# Fitting a Two-Helix Minibinder to a DNA-Repair Methyltransferase

The surface covered by this binder is a patchwork. Nonpolar side chains lie on strands and a nearby loop, a helix offers small and nonpolar residues, and several arginines add positive charge around them. It belongs to a bacterial methylated-DNA--protein-cysteine methyltransferase, an enzyme that repairs alkylated DNA by moving the alkyl group onto one of its own cysteines. The structures came from a model, and each design's effect on binding was predicted by scoring those modelled interfaces; nothing was measured.

Target sequence: MTVRWTVVDTPIGPLSCAVDDIGLCALQFGALDVVQDVDPLLDDVAGQLRAYFAGELVEFTVPVSVRRGSDFERAVWAELSRIPYGETHTYGEVARAVGEPDAARAVGVACNRNPVAVVVPCHRVVGAGGKLVGFGGGLPRKRHLLELEARVRMEHDWLA

Starting binder sequence: DLDYLEYEIKFLRRQIEEVEEYIEESKEEGDEEEVEELEQFLKEVKKELKNVEREYEREKKKQ

The predicted pose of the binder on its target:
Amino acid sequence: MTVRWTVVDTPIGPLSCAVDDIGLCALQFGALDVVQDVDPLLDDVAGQLRAYFAGELVEFTVPVSVRRGSDFERAVWAELSRIPYGETHTYGEVARAVGEPDAARAVGVACNRNPVAVVVPCHRVVGAGGKLVGFGGGLPRKRHLLELEARVRMEHDWLA
Amino acid sequence: DLDYLEYEIKFLRRQIEEVEEYIEESKEEGDEEEVEELEQFLKEVKKELKNVEREYEREKKKQ
């Protein structure tokens, strides 16, 4: 399976994206030194990312290809995808949701191992006192994503 | 796919560095349970990195 790459410029800096024949298999902060490809799925990913950062997209519809991860990690990532746009859950809440109520720290580790940042929304998980909050791409980026989603949700509530 | 394996190696190395920093912070806070759990995670990530590095070298020889 040939993996195809692109780099998407966003308000939080460049994001490097990879797709395989199944879907989006990597989304990472920063510009990787890769040969960029022309591909319809990459175009769709880029378009959805641009819409997301413009505040126009609240749910990604690109397929996600999880190429690695334990059963626990995959359960955590699936639970992250259920957190609604503009909401946050704590590490403990996610741990309870995956059936491991004492595993809040392990949830944080799984969030840090998320292969598809933003689309699998690890930024929506927060902790008391900020522990493990900075694993995924740094606190400034996490704050930006949370503030964007909060602003858009507040605008939606005003218009409703 | 050498580009993807190279990405995975860089990703795992960055994860190791970040976890090592959290271990030091947790030691300074005296959270012994967190340190033990983070050290176990670090061991698992290092093992995964070695596996991916072996896969990369095997794939590179085919090139």

The 63-residue binder had two helices. In the starting model, its helix 1 placed Tyr4 and Tyr7 over the target's Val3, Trp5, Cys25 and Ala26, while Glu8 paired with the target's Arg68. Helix 2 ran past the target's helix, with Phe41 on Val109 and Glu48 near Arg68 and Arg113. Each design below was compared with the reference, meaning the best design so far.

## 1. D1F/E8N/D31E

The outcome of D1F/E8N/D31E for engagement of the target was predicted to be a loss, so the starting binder remained the reference. Asp1, in the N-terminal loop, had packed on the target's Val3 and hydrogen-bonded to its backbone. Glu8 had formed a salt bridge with the target's Arg68, and Asp31, in the loop between the helices, had no steady contact. The new model was too uncertain for its contacts to be read. One plausible factor was that neutral Asn8 could not replace the charge pairing with Arg68.

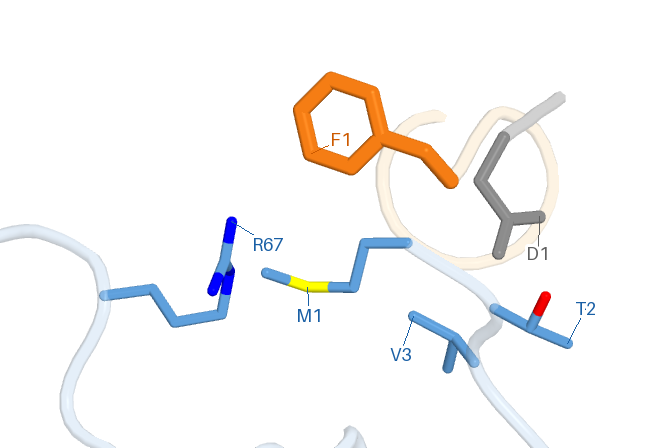
Close-up of D1F, with the old side chain in gray, the new one in orange and target residues Met1, Thr2, Val3 and Arg67 in blue. Dashes in these pictures mark polar contacts in a single prediction; the text counts only contacts that most of the models share.

## 2. I23V/E34A/L38Y

The modeled complex suggested that I23V/E34A/L38Y, versus the reference, would tighten binding to the target by a large margin. All three mutations were carried forward. On helix 2, Leu38 had only grazed the target's Val109, whereas Tyr38 packed on both Val109 and Arg105. Ala34 kept the packing on Arg105 that Glu34 had made, and position 23 had no steady contact before or after. Binder Tyr22 also gained a hydrogen bond to the target's Asn112. The larger aromatic side chain at 38 probably covered more of the surface, though the three mutations were not separated.

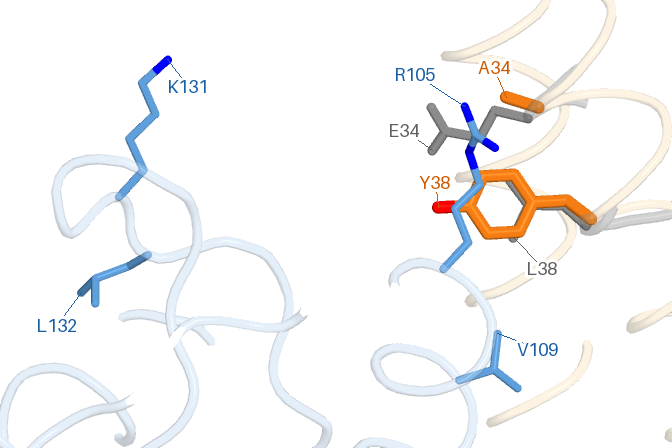
Close-up of L38Y and E34A beside target residues Arg105, Val109, Lys131 and Leu132.

## 3. Q15D/Y22L/E37Y

For the Q15D/Y22L/E37Y variant, predicted affinity for the target relative to the reference stayed about level, and the reference was kept. On helix 1, Gln15 had hydrogen-bonded to the target's Arg113 and to the backbone of Asn112; Asp15 formed a salt bridge with Arg113 instead. Leu22 lost Tyr22's hydrogen bond to Asn112. On helix 2, Tyr37 gave up Glu37's salt bridge with the target's Arg105 but packed on Arg105 and Ala106. The new charge pair at Arg113 may have offset some of what was lost.

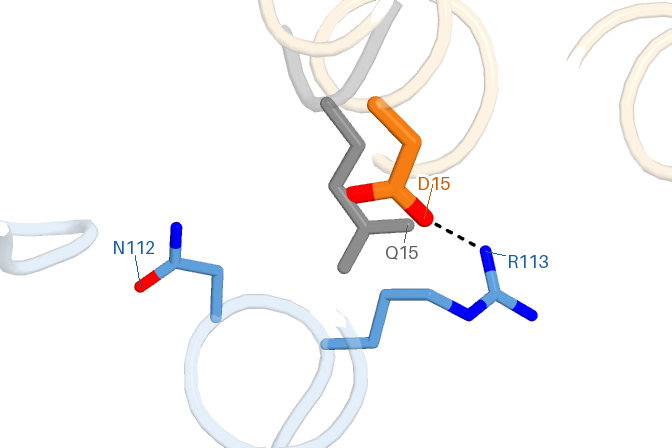
Close-up of Q15D beside target residues Asn112 and Arg113.

## 4. F11Y/Y38L

The outcome of F11Y/Y38L for engagement of the target was predicted to be a large loss, and the reference did not change. Phe11, on helix 1, had packed on the target's Gln28 and Arg113. Tyr11 kept Gln28 and gained a hydrogen bond to the backbone of Asn114, but no longer packed on Arg113. On helix 2, Leu38 lost Tyr38's packing on Arg105 and was left at the edge of Val109. A smaller side chain without a ring probably covered too little here, although the share owed to F11Y was unknown.

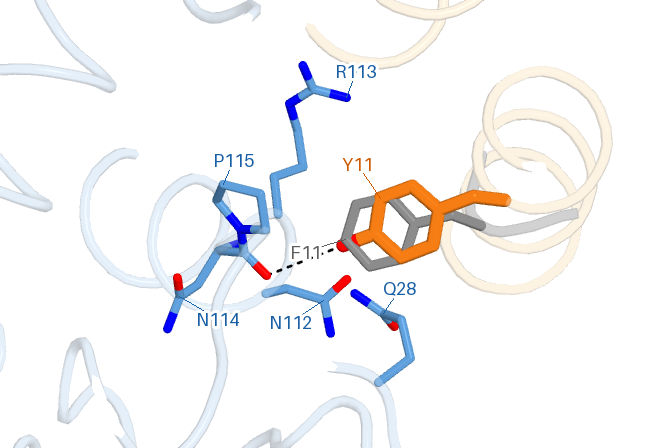
Close-up of F11Y beside target residues Gln28, Asn112, Arg113, Asn114 and Pro115.

## 5. Y4F/L12R/K61A

The modeled complex suggested that Y4F/L12R/K61A, versus the reference, would loosen binding to the target, so none of the three was kept. At position 4, on helix 1, Phe retained packing on the target's Val3 and Arg67 but lost Tyr4's packing on Cys25 and the hydrogen bond to its backbone. Position 61, near the end of helix 2, had no steady contact either way. Arg12 replaced a leucine at the edge of Arg113 and sat close to the target's Arg68, where two positive charges would be expected to repel.

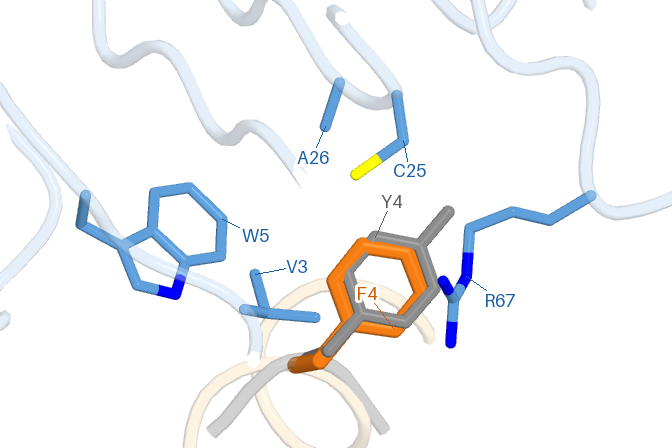
Close-up of Y4F beside target residues Val3, Trp5, Cys25, Ala26 and Arg67.

## 6. E33D/A34G/E48G

For the E33D/A34G/E48G variant, predicted affinity for the target relative to the reference fell, and the reference stood. All three positions lay on helix 2. Asp33, like Glu33, stayed at the fringe of the target's Arg105. Gly34 lost most of Ala34's packing on that arginine, and Gly48 lost Glu48's salt bridge with Arg113. Since glycine has no side chain, it could supply neither the packing nor the charge, which may explain the loss.

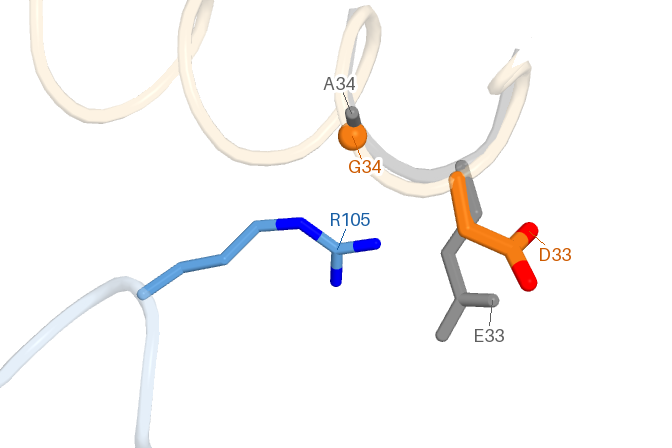
Close-up of A34G and E33D beside target residue Arg105.

## 7. L5K/Q15M/E33D

The outcome of L5K/Q15M/E33D for engagement of the target was predicted to be a large loss, and the reference was retained. Leu5 had sat at the edge of the target's Arg68, and Glu33 at the edge of Arg105. Gln15 had packed on Arg113 and hydrogen-bonded to it and to the backbone of Asn112. The model gave no dependable placement for the new side chains. Methionine's nonpolar side chain could not have replaced those hydrogen bonds, a possible contributor among three mutations.

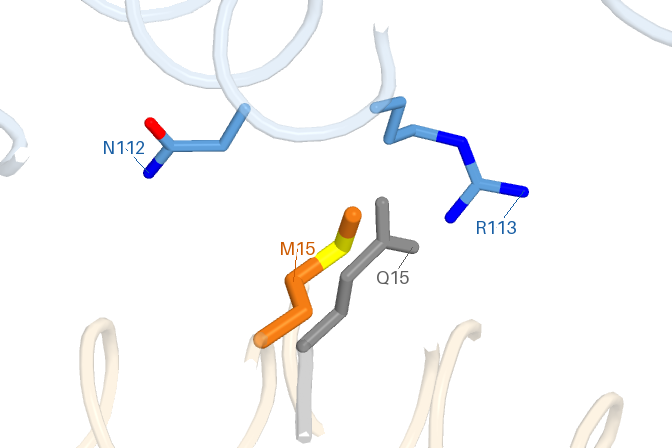
Close-up of Q15M beside target residues Asn112 and Arg113.

## 8. E33S/E48P

The modeled complex suggested that E33S/E48P, versus the reference, would greatly loosen binding to the target; neither mutation was adopted. In the reference, Glu33 had brushed the target's Arg105, while Glu48 had formed a salt bridge with Arg113. The new interface could not be placed reliably. Proline fits poorly within a helix and carries no charge, so E48P may have disturbed both helix 2 and its pairing with Arg113.

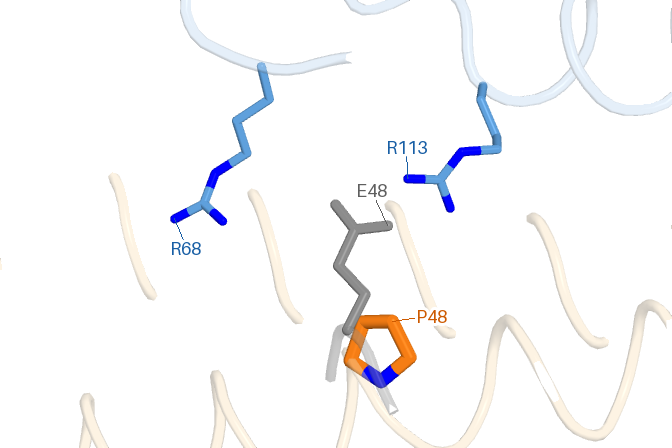
Close-up of E48P beside target residues Arg68 and Arg113.

## 9. A34L/F41L/V45F

For the A34L/F41L/V45F variant, predicted affinity for the target relative to the reference fell sharply, and the reference was unchanged. The binder moved on the surface. Leu34 left the target's Arg105 for Val133 and Leu139. Phe41 had packed on Arg105, Ala106 and Val109, but Leu41 packed on Asn112, as did Phe45. Binder Glu18 gained a salt bridge with the target's Arg141, while Phe11 lost Arg113 and Tyr4 lost Cys25. The bulkier side chains at 34 and 45 may not have fitted the earlier arrangement.

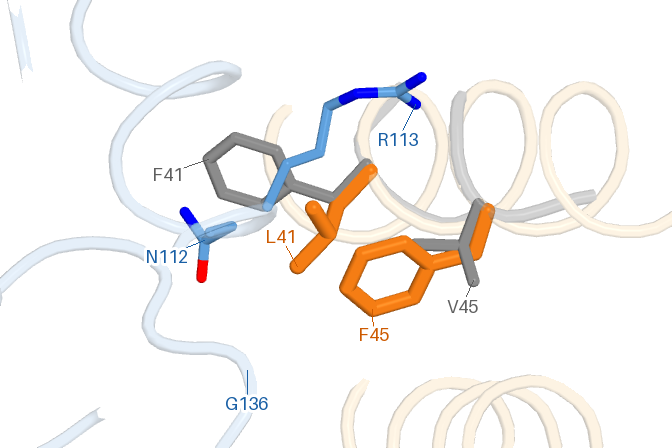
Close-up of F41L and V45F, with the old binder laid onto the new pose, beside target residues Asn112, Arg113 and Gly136.

## 10. E18A/F41Y

The outcome of E18A/F41Y for engagement of the target was predicted to be essentially no change, and the reference was kept. On helix 1, Glu18 had only skirted the target's Asn112, Phe135 and Gly136; Ala18 stayed near Asn112 alone. On helix 2, Tyr41 lost Phe41's packing on Arg105 but kept Ala106 and Val109. Tyrosine preserved the aromatic ring, which may be why so little was lost.

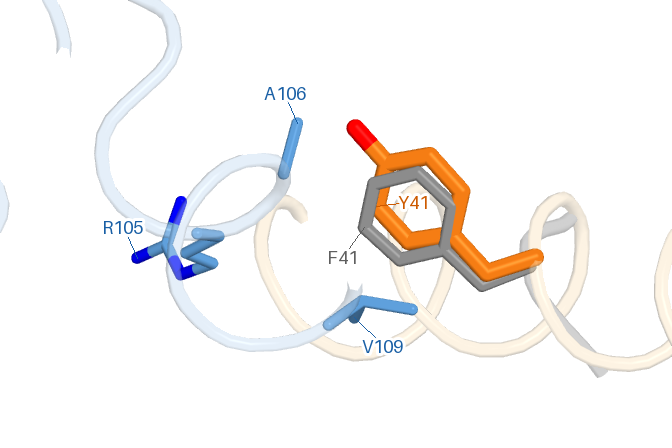
Close-up of F41Y beside target residues Arg105, Ala106 and Val109.

## 11. D1L/Y7F/E8Q

The modeled complex suggested that D1L/Y7F/E8Q, versus the reference, would loosen binding to the target considerably, so the reference stayed in place. Asp1 had held the target's Val3 through packing and a backbone hydrogen bond. Tyr7 had packed on Trp5, Ala26, Gln28 and Leu32, and Glu8 had packed on and paired with Arg68. No trustworthy contacts could be read from the new model. Glutamine is close to glutamate in size but uncharged, so losing the salt bridge was a likely, though unisolated, cost.

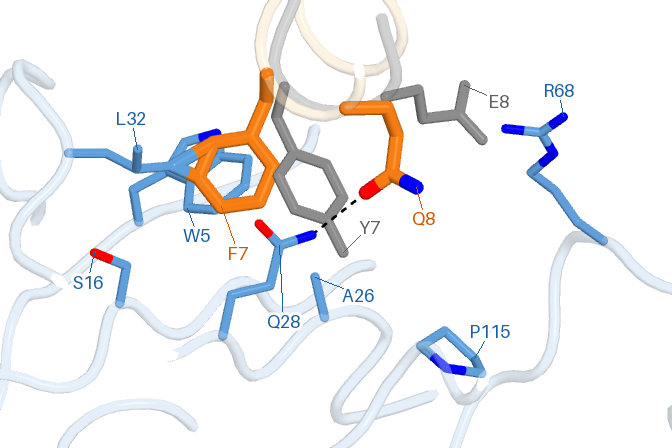
Close-up of Y7F and E8Q beside target residues Trp5, Ser16, Ala26, Gln28, Leu32, Arg68 and Pro115.

## 12. E8Y/F11M/D31N

For the E8Y/F11M/D31N variant, predicted affinity for the target relative to the reference fell, and the mutations were dropped. Tyr8 still packed on the target's Arg68 but without Glu8's salt bridge. Met11 kept Gln28 and lost Phe11's packing on Arg113. Asn31 lost Asp31's salt bridge with Arg105 as the binder shifted, ending near Leu132, Val133 and Leu139. Two neutral replacements had given up charge pairs with arginines, a reasonable partial explanation.

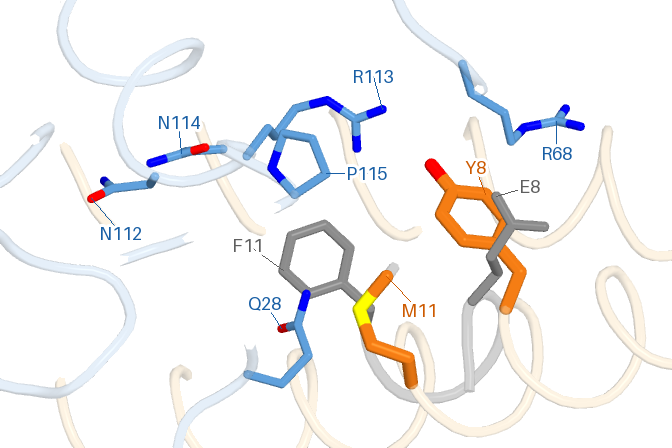
Close-up of F11M and E8Y beside target residues Gln28, Arg68, Asn112, Arg113, Asn114 and Pro115.

## 13. Y7F/E8L/A34R

The outcome of Y7F/E8L/A34R for engagement of the target was predicted to be a large loss, leaving the reference as it was. Tyr7 had covered the target's Trp5, Ala26, Gln28 and Leu32, Glu8 had paired with Arg68, and Ala34 had packed on Arg105. The replacements had no reliable modelled position. Arg34 would have brought a positive charge toward the target's Arg105, which may have added repulsion to the loss of Glu8's charge.

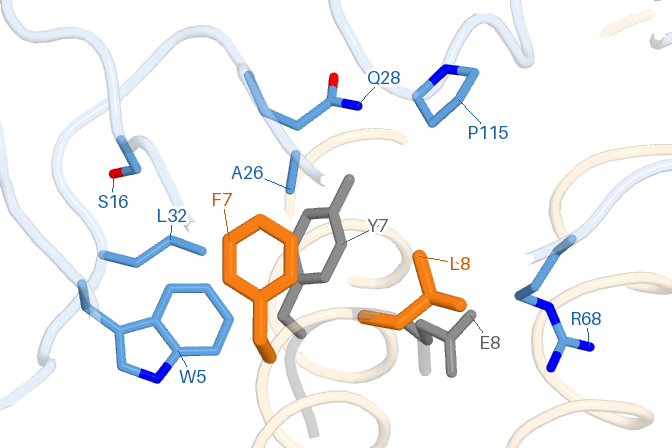
Close-up of Y7F and E8L beside target residues Trp5, Ser16, Ala26, Gln28, Leu32, Arg68 and Pro115.

## 14. Y4F/E18T

The modeled complex suggested that Y4F/E18T, versus the reference, would tighten binding to the target, and both mutations were carried forward. Phe4 lost Tyr4's hydrogen bond to the backbone of Cys25, yet packed on the target's Val3, Trp5, Cys25, Ala26 and Arg67. Thr18 packed on Asn112, which Glu18 had only skirted. Binder Gln15 and Tyr22 each lost a hydrogen bond at Asn112. A nonpolar ring probably suited the largely nonpolar patch around position 4. Y4F had also appeared in design 5, beside L12R, so its effect seemed to depend on its companions.

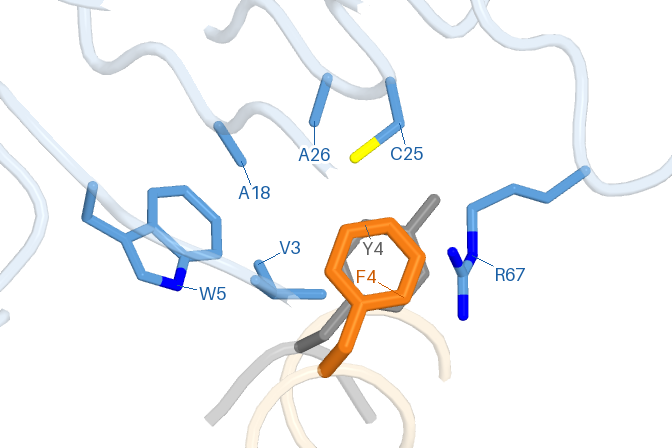
Close-up of Y4F beside target residues Val3, Trp5, Ala18, Cys25, Ala26 and Arg67.

## 15. Y22W/E37D/V45I

For the Y22W/E37D/V45I variant, predicted affinity for the target relative to the reference rose, and this design became the new reference. Tyr22, on helix 1, had barely reached the target's Asn112 and Gly134; Trp22 packed on both, and on Gly108 and Val109. On helix 2, Asp37 preserved Glu37's salt bridge with Arg105, and Ile45 preserved Val45's packing on Arg113. Binder Asp31 lost its salt bridge with Arg105. Tryptophan's larger aromatic surface was the likeliest source of the gain, though the mutations were not tested apart.

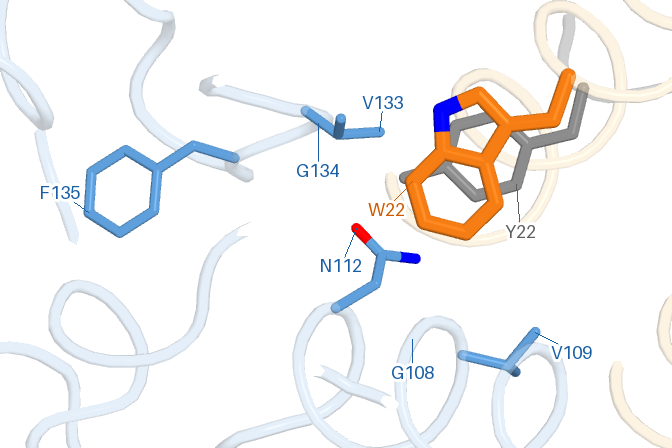
Close-up of Y22W beside target residues Gly108, Val109, Asn112, Val133, Gly134 and Phe135.

## 16. A34D/F41L

The outcome of A34D/F41L for engagement of the target was predicted to be a large loss, and the reference was not replaced. Asp34 kept Ala34's packing on the target's Arg105 and added a salt bridge. Leu41 still packed on Ala106 and Val109, as Phe41 had. Binder Phe4, Val19 and Val52 even gained packing, on the target's Ala18, Val109 and Arg68 respectively. The listed contacts therefore did not explain the result.

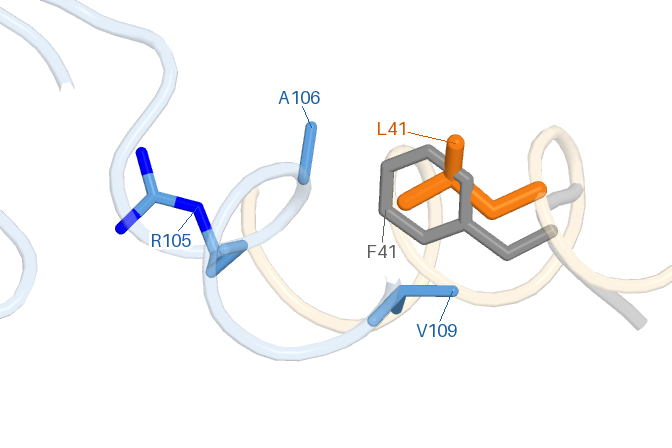
Close-up of F41L beside target residues Arg105, Ala106 and Val109.

## The best design

The best predicted design was number 15. It combined Y4F, E18T, Y22W, I23V, E34A, E37D, L38Y and V45I, and was predicted to bind far better than the starting binder.

Final binder sequence: DLDFLEYEIKFLRRQIETVEEWVEESKEEGDEEAVEDYEQFLKEIKKELKNVEREYEREKKKQ

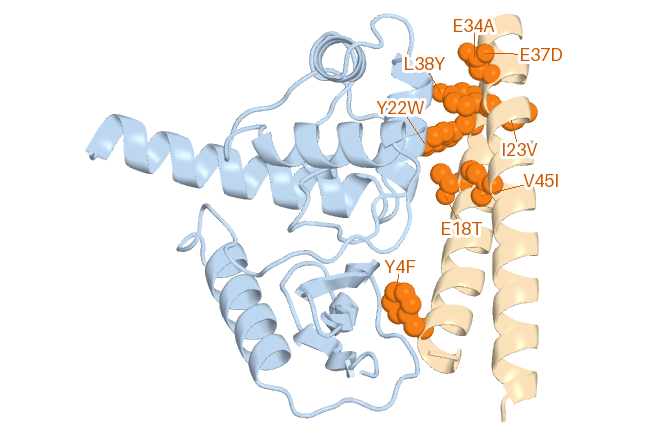
The whole final complex, with the target in pale blue, the binder in pale orange and the side chains that differ from the start as orange spheres.

## What this target wants from a binder

The predictions favored aromatic side chains along both helices. On helix 1, Phe4 and Tyr7 covered the nonpolar strand patch, Phe11 lay over the target's Gln28 and Arg113, and Trp22 reached its Gly108, Val109 and Asn112. On helix 2, Tyr38 and Phe41 covered Arg105, Ala106 and Val109. Position 41 tolerated tyrosine, but both designs with leucine there fell sharply, each alongside other mutations.

The target's arginines favored acidic partners: Glu8 for Arg68, Glu37 or Asp37 for Arg105, and Glu48 for Arg113. Every design that replaced Glu8 or Glu48 was predicted to be worse, though never with that mutation alone. Gln15 suited the ground near Arg113, and aspartate appeared tolerable there. Position 34 seemed to favor a small alanine: glycine, leucine, arginine and aspartate all appeared in losing combinations.

The predictions advised against adding positive charge near Arg68 or Arg105, placing proline within helix 2, or trading the aromatic residues at 11 and 38 for smaller nonpolar ones. Because mutations were always tested in groups, these remain leanings to be checked one position at a time.